The site on this target, a predicted bacterial endonuclease containing a URI domain, poses a mixed chemical problem. Hydrophobic side chains sit beside acidic ones along a stretch of β-strand, and the neighboring helices carry charges of both signs. An antibody has to cover the greasy parts while compensating the polar groups it takes away from water. Every structure and binding effect described here is computed rather than measured.

The target sequence is: MSWAVYLIKCADNTFYTGVTTDIERRVNEHNTDDKKGAKYTRARRPVALVWSEEHPNRTKACQREYEIKRWPRAKKVELTGGI

The starting antibody Fv is: VH: QVQLVQSGAEVKKPGASVKVSCKASGYSFAFHHMNWVRQATGQGLEWMGWIFPSNGNTGYAQKFQGRVTMTRNTSISTAYMELSSLRSEDTAVYYCARPGFGSRRYSWGYWGQGTTVTVSS VL: QSVLTQPPSVSAAPGQKVTISCSGSSSNIGKDYVSWYQQLPGTAPKLLIYDDDERLSGIPDRFSGSKSGTSATLGITGLQTGDEADYYCGTHSDKGDNPAVFGGGTKLTVL

The two are predicted to dock like this:
Amino acid sequence: MSWAVYLIKCADNTFYTGVTTDIERRVNEHNTDDKKGAKYTRARRPVALVWSEEHPNRTKACQREYEIKRWPRAKKVELTGGI
Amino acid sequence: QVQLVQSGAEVKKPGASVKVSCKASGYSFAFHHMNWVRQATGQGLEWMGWIFPSNGNTGYAQKFQGRVTMTRNTSISTAYMELSSLRSEDTAVYYCARPGFGSRRYSWGYWGQGTTVTVSS
Amino acid sequence: QSVLTQPPSVSAAPGQKVTISCSGSSSNIGKDYVSWYQQLPGTAPKLLIYDDDERLSGIPDRFSGSKSGTSATLGITGLQTGDEADYYCGTHSDKGDNPAVFGGGTKLTVL
């Protein structure tokens, strides 16, 4: 299974960046699972996937996640095509 | 085993429209951008635009603004590209393509087989 | 006119090495990743190299990518007749009307 870096848009129009091997499961966890989700997204539901990027292994995905997390909002918006 | 299977060849007259389909399998269709690229006979590749199937958002190449519409039906994992007001120079093979591995969504690892559209009177 | 410049053709004998250049600018190759595609006659493009120099699984190691400044290069060693194809570079551009840009293509002939 490949690793994905993903970007979700929260109800307050902020972004959350993460990594997973299963995008569908992870987005569902953010929206519905108070234990497996994240504190940040739990407070800002519903969330919606707006971008993803596949990588061959966890190391590459995590490096990319770290890079994207530090980007200004305008650059993250470019990934989504200008939502 | 990502697979993108496109609709069959089309012959159209100038002024008509064409709608090409791209049925996806082997991945979560809604969660990956789908791109459309065309290639006229003996010419290079020309990007037309993208759609993000989850929300239906699109971005079109400036050349095609006003003539192209990209849509999808997520229940059947199918993307569509419709080009209107066809001209002879729109004669080309039209491809759907999805990002593969890479740091940008413009590195396309998965391509459909292509759909030939011929515009002639 | 393509945004990225490639030689229109290159040729070499079987077993030899060839390089295909892709010249761009600081708004594309100079700040973003380059991909390389092979297109065999009558087929869709096939991604060979992503992120400048990362070879896809299943692509022979005689295909390699590199980048210096605003130019990228595809190298092919040990040429085989099956390598006859058109080769395209592609990348992102933050200048002009289109974020996705390609080179004009290079026809490789194996003589």

Numbering runs sequentially along each chain, not by an antibody scheme, and binder residues are marked VH or VL. At the start, the three VH CDR loops gather around the target strand from L49 to H55. Each variant is made from the current lead, the best design so far, and compared with it.

We begin with VH R98->K, at the base of CDR-H3, where the arginine forms a salt bridge with target E54. Relative to the starting design, this variant is predicted to bind worse. Lysine still makes the bridge, so charge alone seems insufficient. The flat guanidinium of arginine may offer better reach and hydrogen-bond geometry than a single amine.

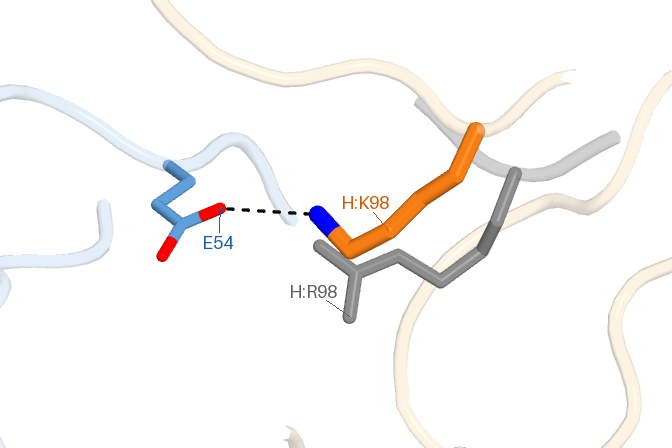
VH R98->K beside target E54, with the old side chain in gray, the new one in orange and target residues in blue. The close-ups each come from a single predicted structure, whose polar contacts are dashed; the text counts only contacts that most of the models share.

VH R98->F puts an aromatic ring in place of the same partner of target E54. Compared with the current lead, it produces far looser predicted binding. No reliable arrangement of the complex emerges. Phenylalanine cannot pair with a carboxylate, which plausibly leaves the target's charge uncompensated.

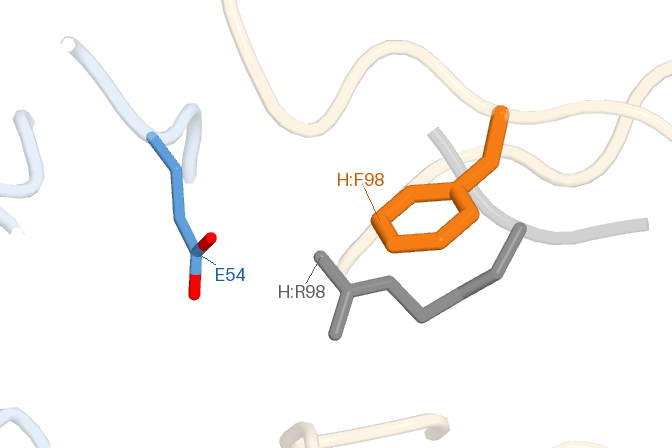
VH R98->F, shown with target E54.

The next variant combines VH N57->S in CDR-H2 with VL E54->W in CDR-L2. The asparagine only grazes target I83, while the glutamate forms a salt bridge with target K60. The pair is predicted to be strongly affinity-lowering. The antibody has no well-defined placement, so contacts cannot explain the loss. The bulky indole may be hard to accommodate, but either substitution could be responsible.

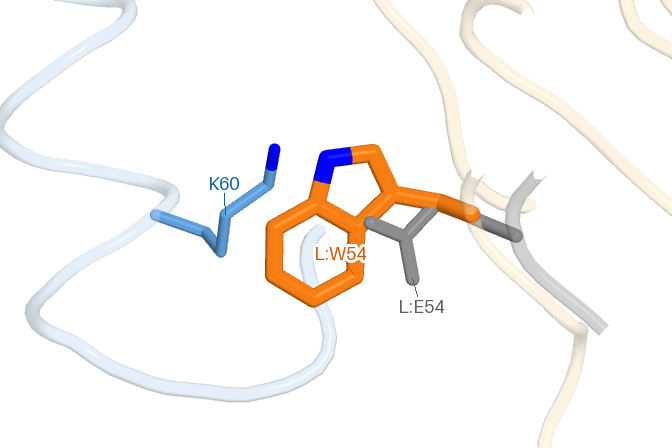
VL E54->W, shown with target K60.

VH N57->S, next to target I83, now comes with VH G102->Q in CDR-H3, where the glycine makes a main-chain hydrogen bond to the backbone of target E54. Introducing both sharply lowers the computed affinity, and the complex is again poorly defined. Glycine allows backbone angles that other residues resist, and the loop may need them to meet the strand, although the serine's share is unknown.

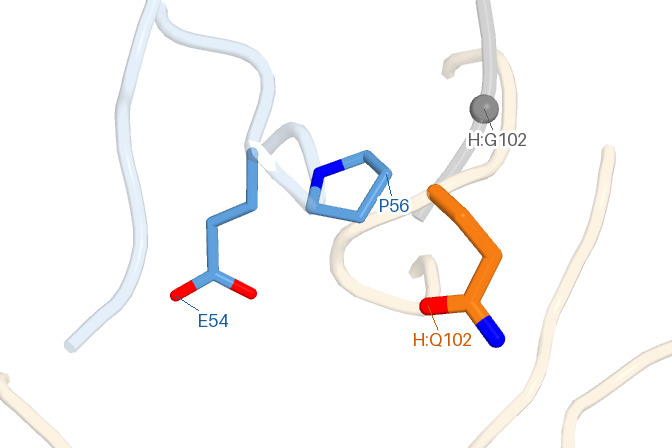
VH G102->Q, shown with target E54 and P56.

VH F31->Y adds a hydroxyl to a CDR-H1 ring that rests against target I23, E24 and L49, while the residue's backbone hydrogen-bonds to target S52. The substitution is expected to leave complex formation about where it was. Tyrosine keeps all these contacts, and its hydroxyl apparently finds nothing useful to do. The starting design remains the lead.

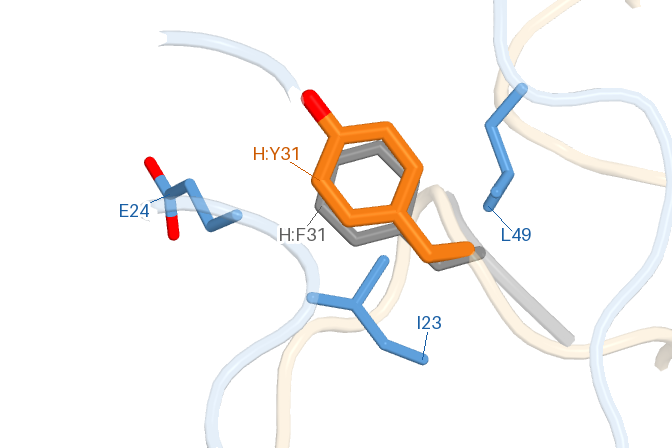
VH F31->Y among target I23, E24 and L49.

VH R105->S shortens a CDR-H3 arginine that hydrogen-bonds to the backbone of target L79. Relative to the current lead, this variant is predicted to bind better, and it is carried forward. The serine bonds instead to the backbone of target S52. A short polar side chain may secure the loop to the strand at less cost in flexibility than a long arginine pays to reach the helix.

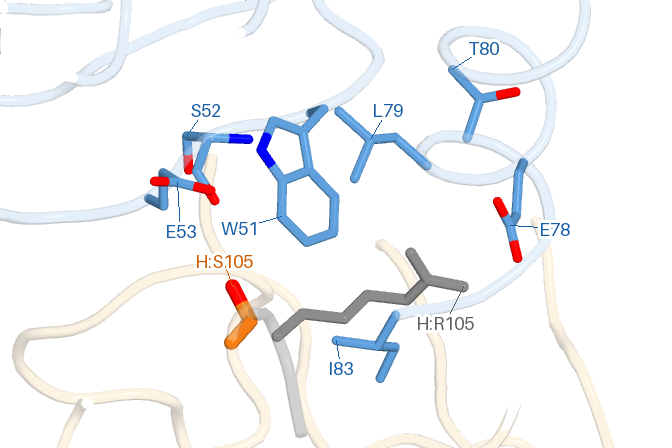
VH R105->S, with target W51, S52, E53 and L79 among the surrounding residues.

VH H33->M and VH N35->W change CDR-H1 together. The histidine lies against target W51, and the asparagine has no persistent target contact. Compared with the new lead, they produce much looser modelled binding, with no dependable docking geometry. Methionine may be a poor substitute for a ring against the indole, or the added tryptophan may crowd the antibody's own loops.

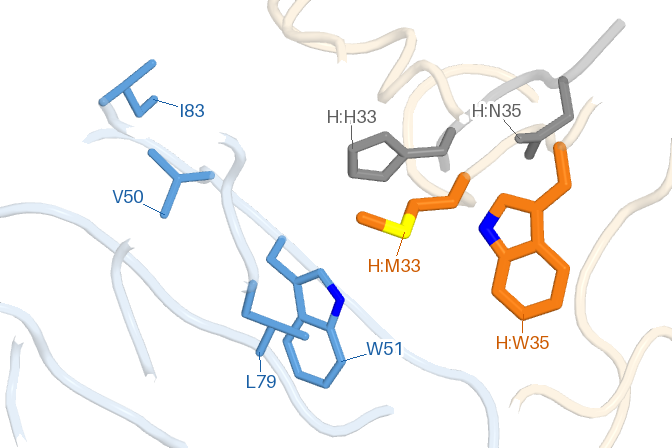
VH H33->M and VH N35->W, shown with target V50, W51, L79 and I83.

VH R98->N and VH R104->K replace two CDR-H3 arginines. The first pairs with target E54. The second, in the current lead, bonds through its backbone to target E53 and bridges to target E78, while lying near the like charges of target R64 and K75. This variant is predicted to be strongly affinity-lowering. VH N98 has no lasting contact, VH K104 lies against target R64, and VH S105 loses its bond to the strand. New contacts from VL D32 to target K75 and VL Y33 to target E67 do not compensate. Losing the bridge to target E54 is a likely contributor, given the earlier substitutions there.

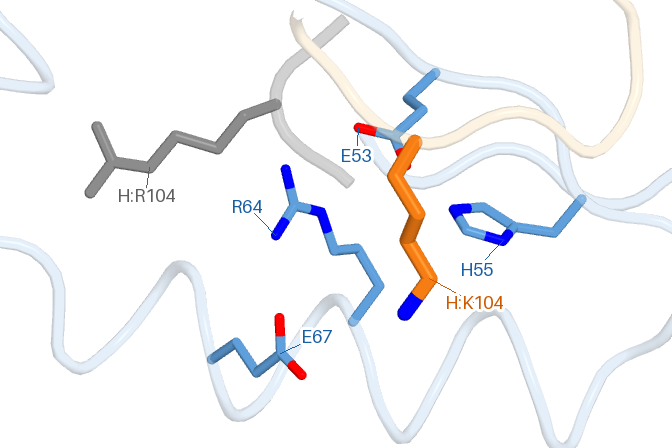
VH R104->K near target E53, H55, R64 and E67, with the old binder superposed on the new pose.

VH N35->D is paired with VH F52->M. The asparagine makes no regular contact with the target, whereas the CDR-H2 phenylalanine covers target L49 and V50. Introducing the pair greatly lowers the expected affinity, and no trustworthy pose remains. Removing a ring from the hydrophobic patch could do this, as could placing a charge at a position that usually faces into the antibody.

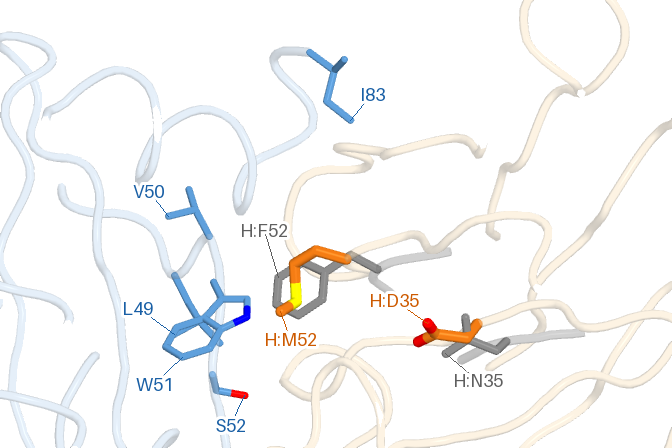
VH F52->M and VH N35->D, shown with target L49 through S52 and I83.

VH F31->V puts a small branched side chain in place of the ring that touches target I23, E24 and L49. The predictions suggest that this favors complex formation, and it becomes the lead. Valine retains those neighbors and the backbone bond to target S52. Elsewhere, VH S28 gains a hydrogen bond to target E24, and VH R104 no longer sits close to target K75. The smaller hydrophobe may let CDR-H1 settle more comfortably.

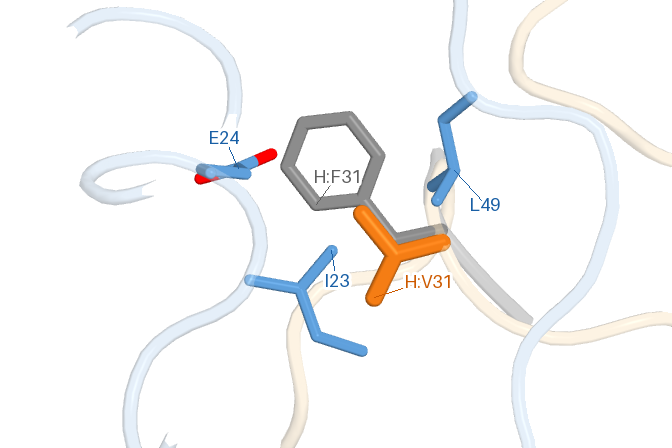
VH F31->V among target I23, E24 and L49.

VH R98->D reverses the charge facing target E54, and the accompanying VH S103->F enlarges a CDR-H3 residue that leans on target R64. Relative to the current lead, the variant is expected to bind far worse. Its placement is too uncertain to read contacts from. Repulsion between the carboxylates is a reasonable explanation, though the phenylalanine may add crowding.

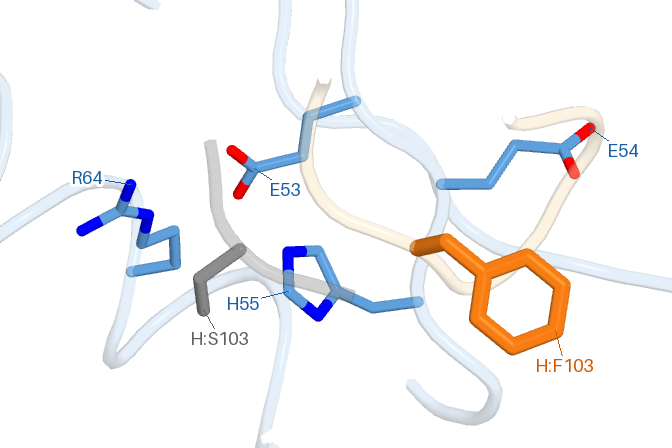
VH S103->F near target E53, E54, H55 and R64, with the variant superposed on the earlier design's pose.

VH V31->T comes with VL D51->T. The valine contacts target I23, E24, L49 and S52, while the CDR-L2 aspartate has no consistent target partner. Compared with the current lead, the pair produces far looser predicted binding. The antibody shifts, leaving VH T31 just brushing target E24. VH F101 loses target P56, and VH R104 loses its bonds to target E53 and E78. Threonine is shaped like valine, so its polarity may be the trouble beside two aliphatic target residues, but the VL substitution cannot be excluded.

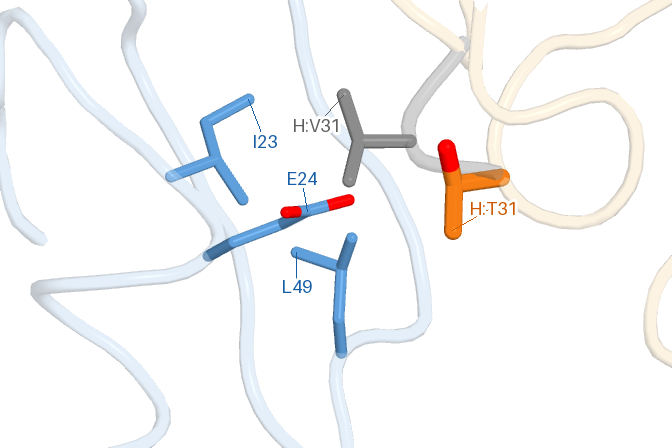
VH V31->T, shown with target I23, E24 and L49.

VH S54->Y enlarges a CDR-H2 serine that scarcely reaches target L49. With it, VH R104->N replaces the arginine that bonds to target E53, bridges to target E78 and rests on target L79. This variant is predicted to be affinity-enhancing, and both substitutions are kept. The tyrosine covers target A48 and L49, while the asparagine only skims target E53. VH S103 regains a backbone bond to target R64, and VL D94 is no longer near the like charge of target E78, although VH H32 loses its packing against target E54. Added hydrophobic burial and less charge crowding may outweigh the lost bridge, but neither substitution can be credited alone.

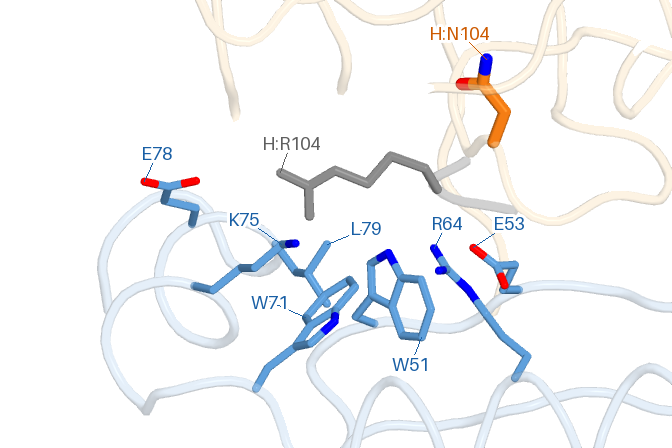
VH R104->N, with target E53, R64, K75, E78 and L79 among its neighbors.

VL E54->A trims away the carboxylate that pairs with target K60. Introducing it keeps the predicted affinity about the same, and the lead is unchanged. Alanine makes no stable contact, so the bridge seems to add little, perhaps because water solvates both charges nearly as well. The earlier loss with tryptophan here therefore more likely reflects its bulk or the accompanying VH N57->S.

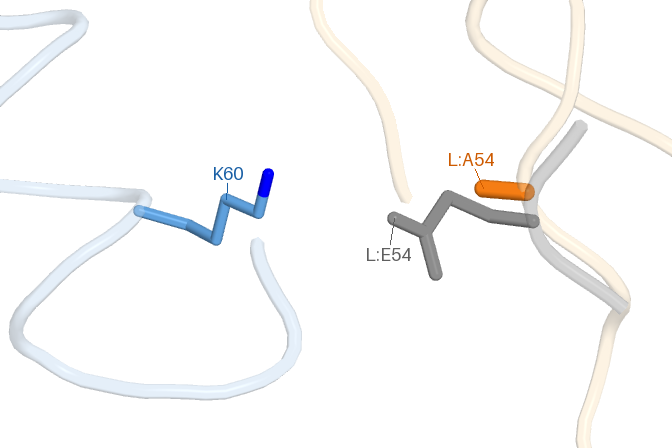
VL E54->A, shown with target K60.

VH F52->V shrinks the ring that now spans target L49, V50 and W51. It is predicted to disfavor complex formation severely, and no convincing bound arrangement is found. Valine is hydrophobic but presumably too short to cover this patch. Because the substitution comes alone, it strengthens the suspicion that the ring also matters in the methionine variant.

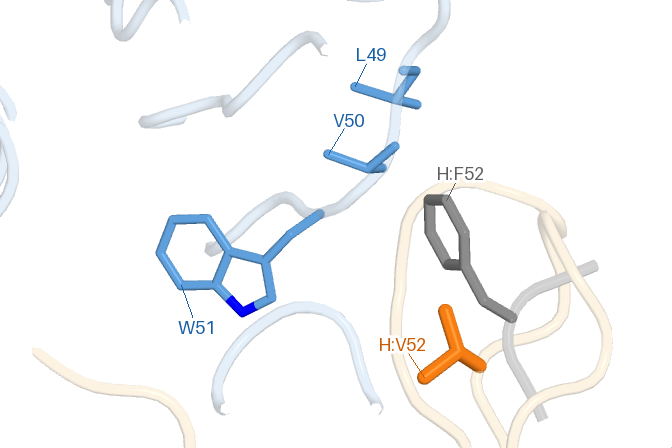
VH F52->V, shown with target L49, V50 and W51.

VH H33->W enlarges the ring against target W51, while VH G102->N adds a side chain where the loop backbone pairs with that of target E54. Relative to the current lead, this variant is predicted to bind far worse. With no settled pose, the cause remains open. Both positions may be sterically tight, but neither has been changed on its own.

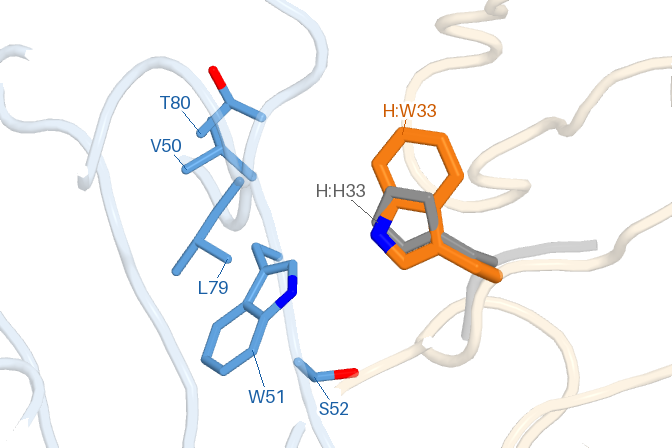
VH H33->W, shown with target V50, W51, S52, L79 and T80.

VH F101->I and VH W108->F make two CDR-H3 side chains smaller. The original phenylalanine lies across target S2, E54, H55 and P56, and the tryptophan has no sustained target contact. Compared with the current lead, the pair produces tighter modelled binding and is carried forward. Isoleucine touches only target E54 and H55, and VH F108 still has no steady partner on the target. VH H32 recovers its hydrogen bond to target S52 and its packing against target E54, while VH Y54 loses target A48. The loops may seat better along the strand, through either substitution or both.

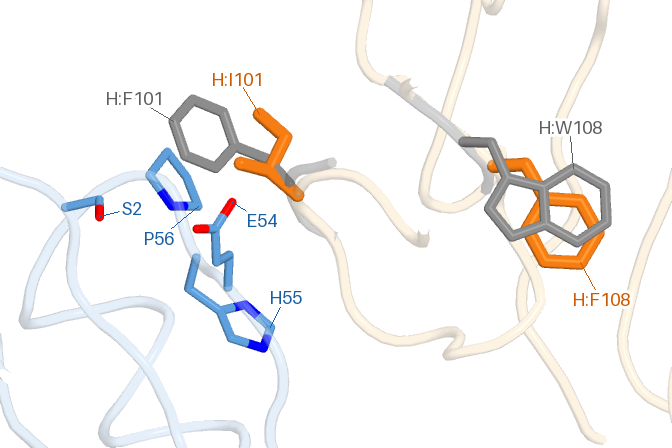
VH F101->I and VH W108->F, shown with target S2, E54, H55 and P56.

VH N57->T changes the asparagine that by now rests against target I83. It is expected to leave complex formation essentially unaffected, so the asparagine stays. Threonine makes the same contact, which suggests that the amide is not specifically needed.

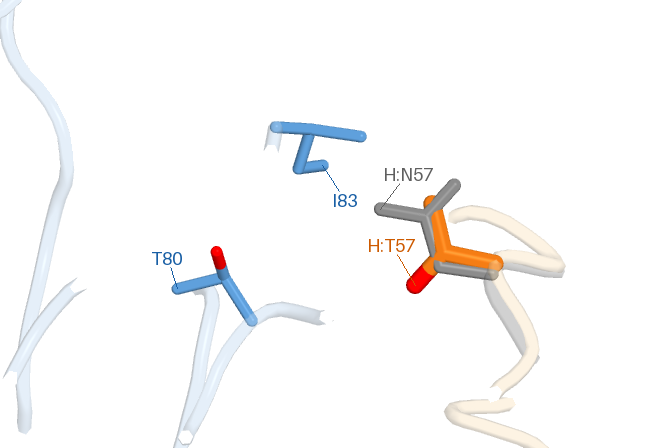
VH N57->T, shown with target T80 and I83.

The best design overall carries F31->V, S54->Y, F101->I, R104->N, R105->S and W108->F, all in VH. It is predicted to bind far better than the starting antibody, with a confidently modelled interface.

Its sequence is: VH: QVQLVQSGAEVKKPGASVKVSCKASGYSFAVHHMNWVRQATGQGLEWMGWIFPYNGNTGYAQKFQGRVTMTRNTSISTAYMELSSLRSEDTAVYYCARPGIGSNSYSFGYWGQGTTVTVSS VL: QSVLTQPPSVSAAPGQKVTISCSGSSSNIGKDYVSWYQQLPGTAPKLLIYDDDERLSGIPDRFSGSKSGTSATLGITGLQTGDEADYYCGTHSDKGDNPAVFGGGTKLTVL

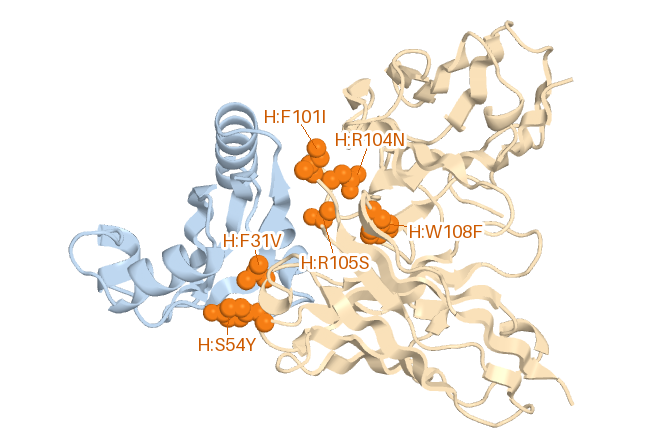
The whole final complex, with the target in pale blue, the binder in pale orange and side chains that differ from the start as orange spheres.

The predictions favor a binder that fits closely along the target strand from L49 to H55. The clearest preferences are arginine at VH 98, facing target E54, and phenylalanine at VH 52, over target L49, V50 and W51. They also favor a compact hydrophobe at VH 31, against target I23, E24 and L49, and a small polar residue at VH 105, where serine hydrogen-bonds to target W51 in the final model. VH Y54 with VH N104, and VH I101 with VH F108, are supported as pairs. VH H32 and H33 along the strand and VH G102 against its backbone are worth retaining, though that evidence is less direct.

There is latitude for threonine at VH 57 and alanine at VL 54. The predictions argue against replacing VH R98, even with lysine, or shrinking VH F52. More tentatively, they argue against threonine at VH 31, any side chain at VH 102, and bulk or charge at VH 35.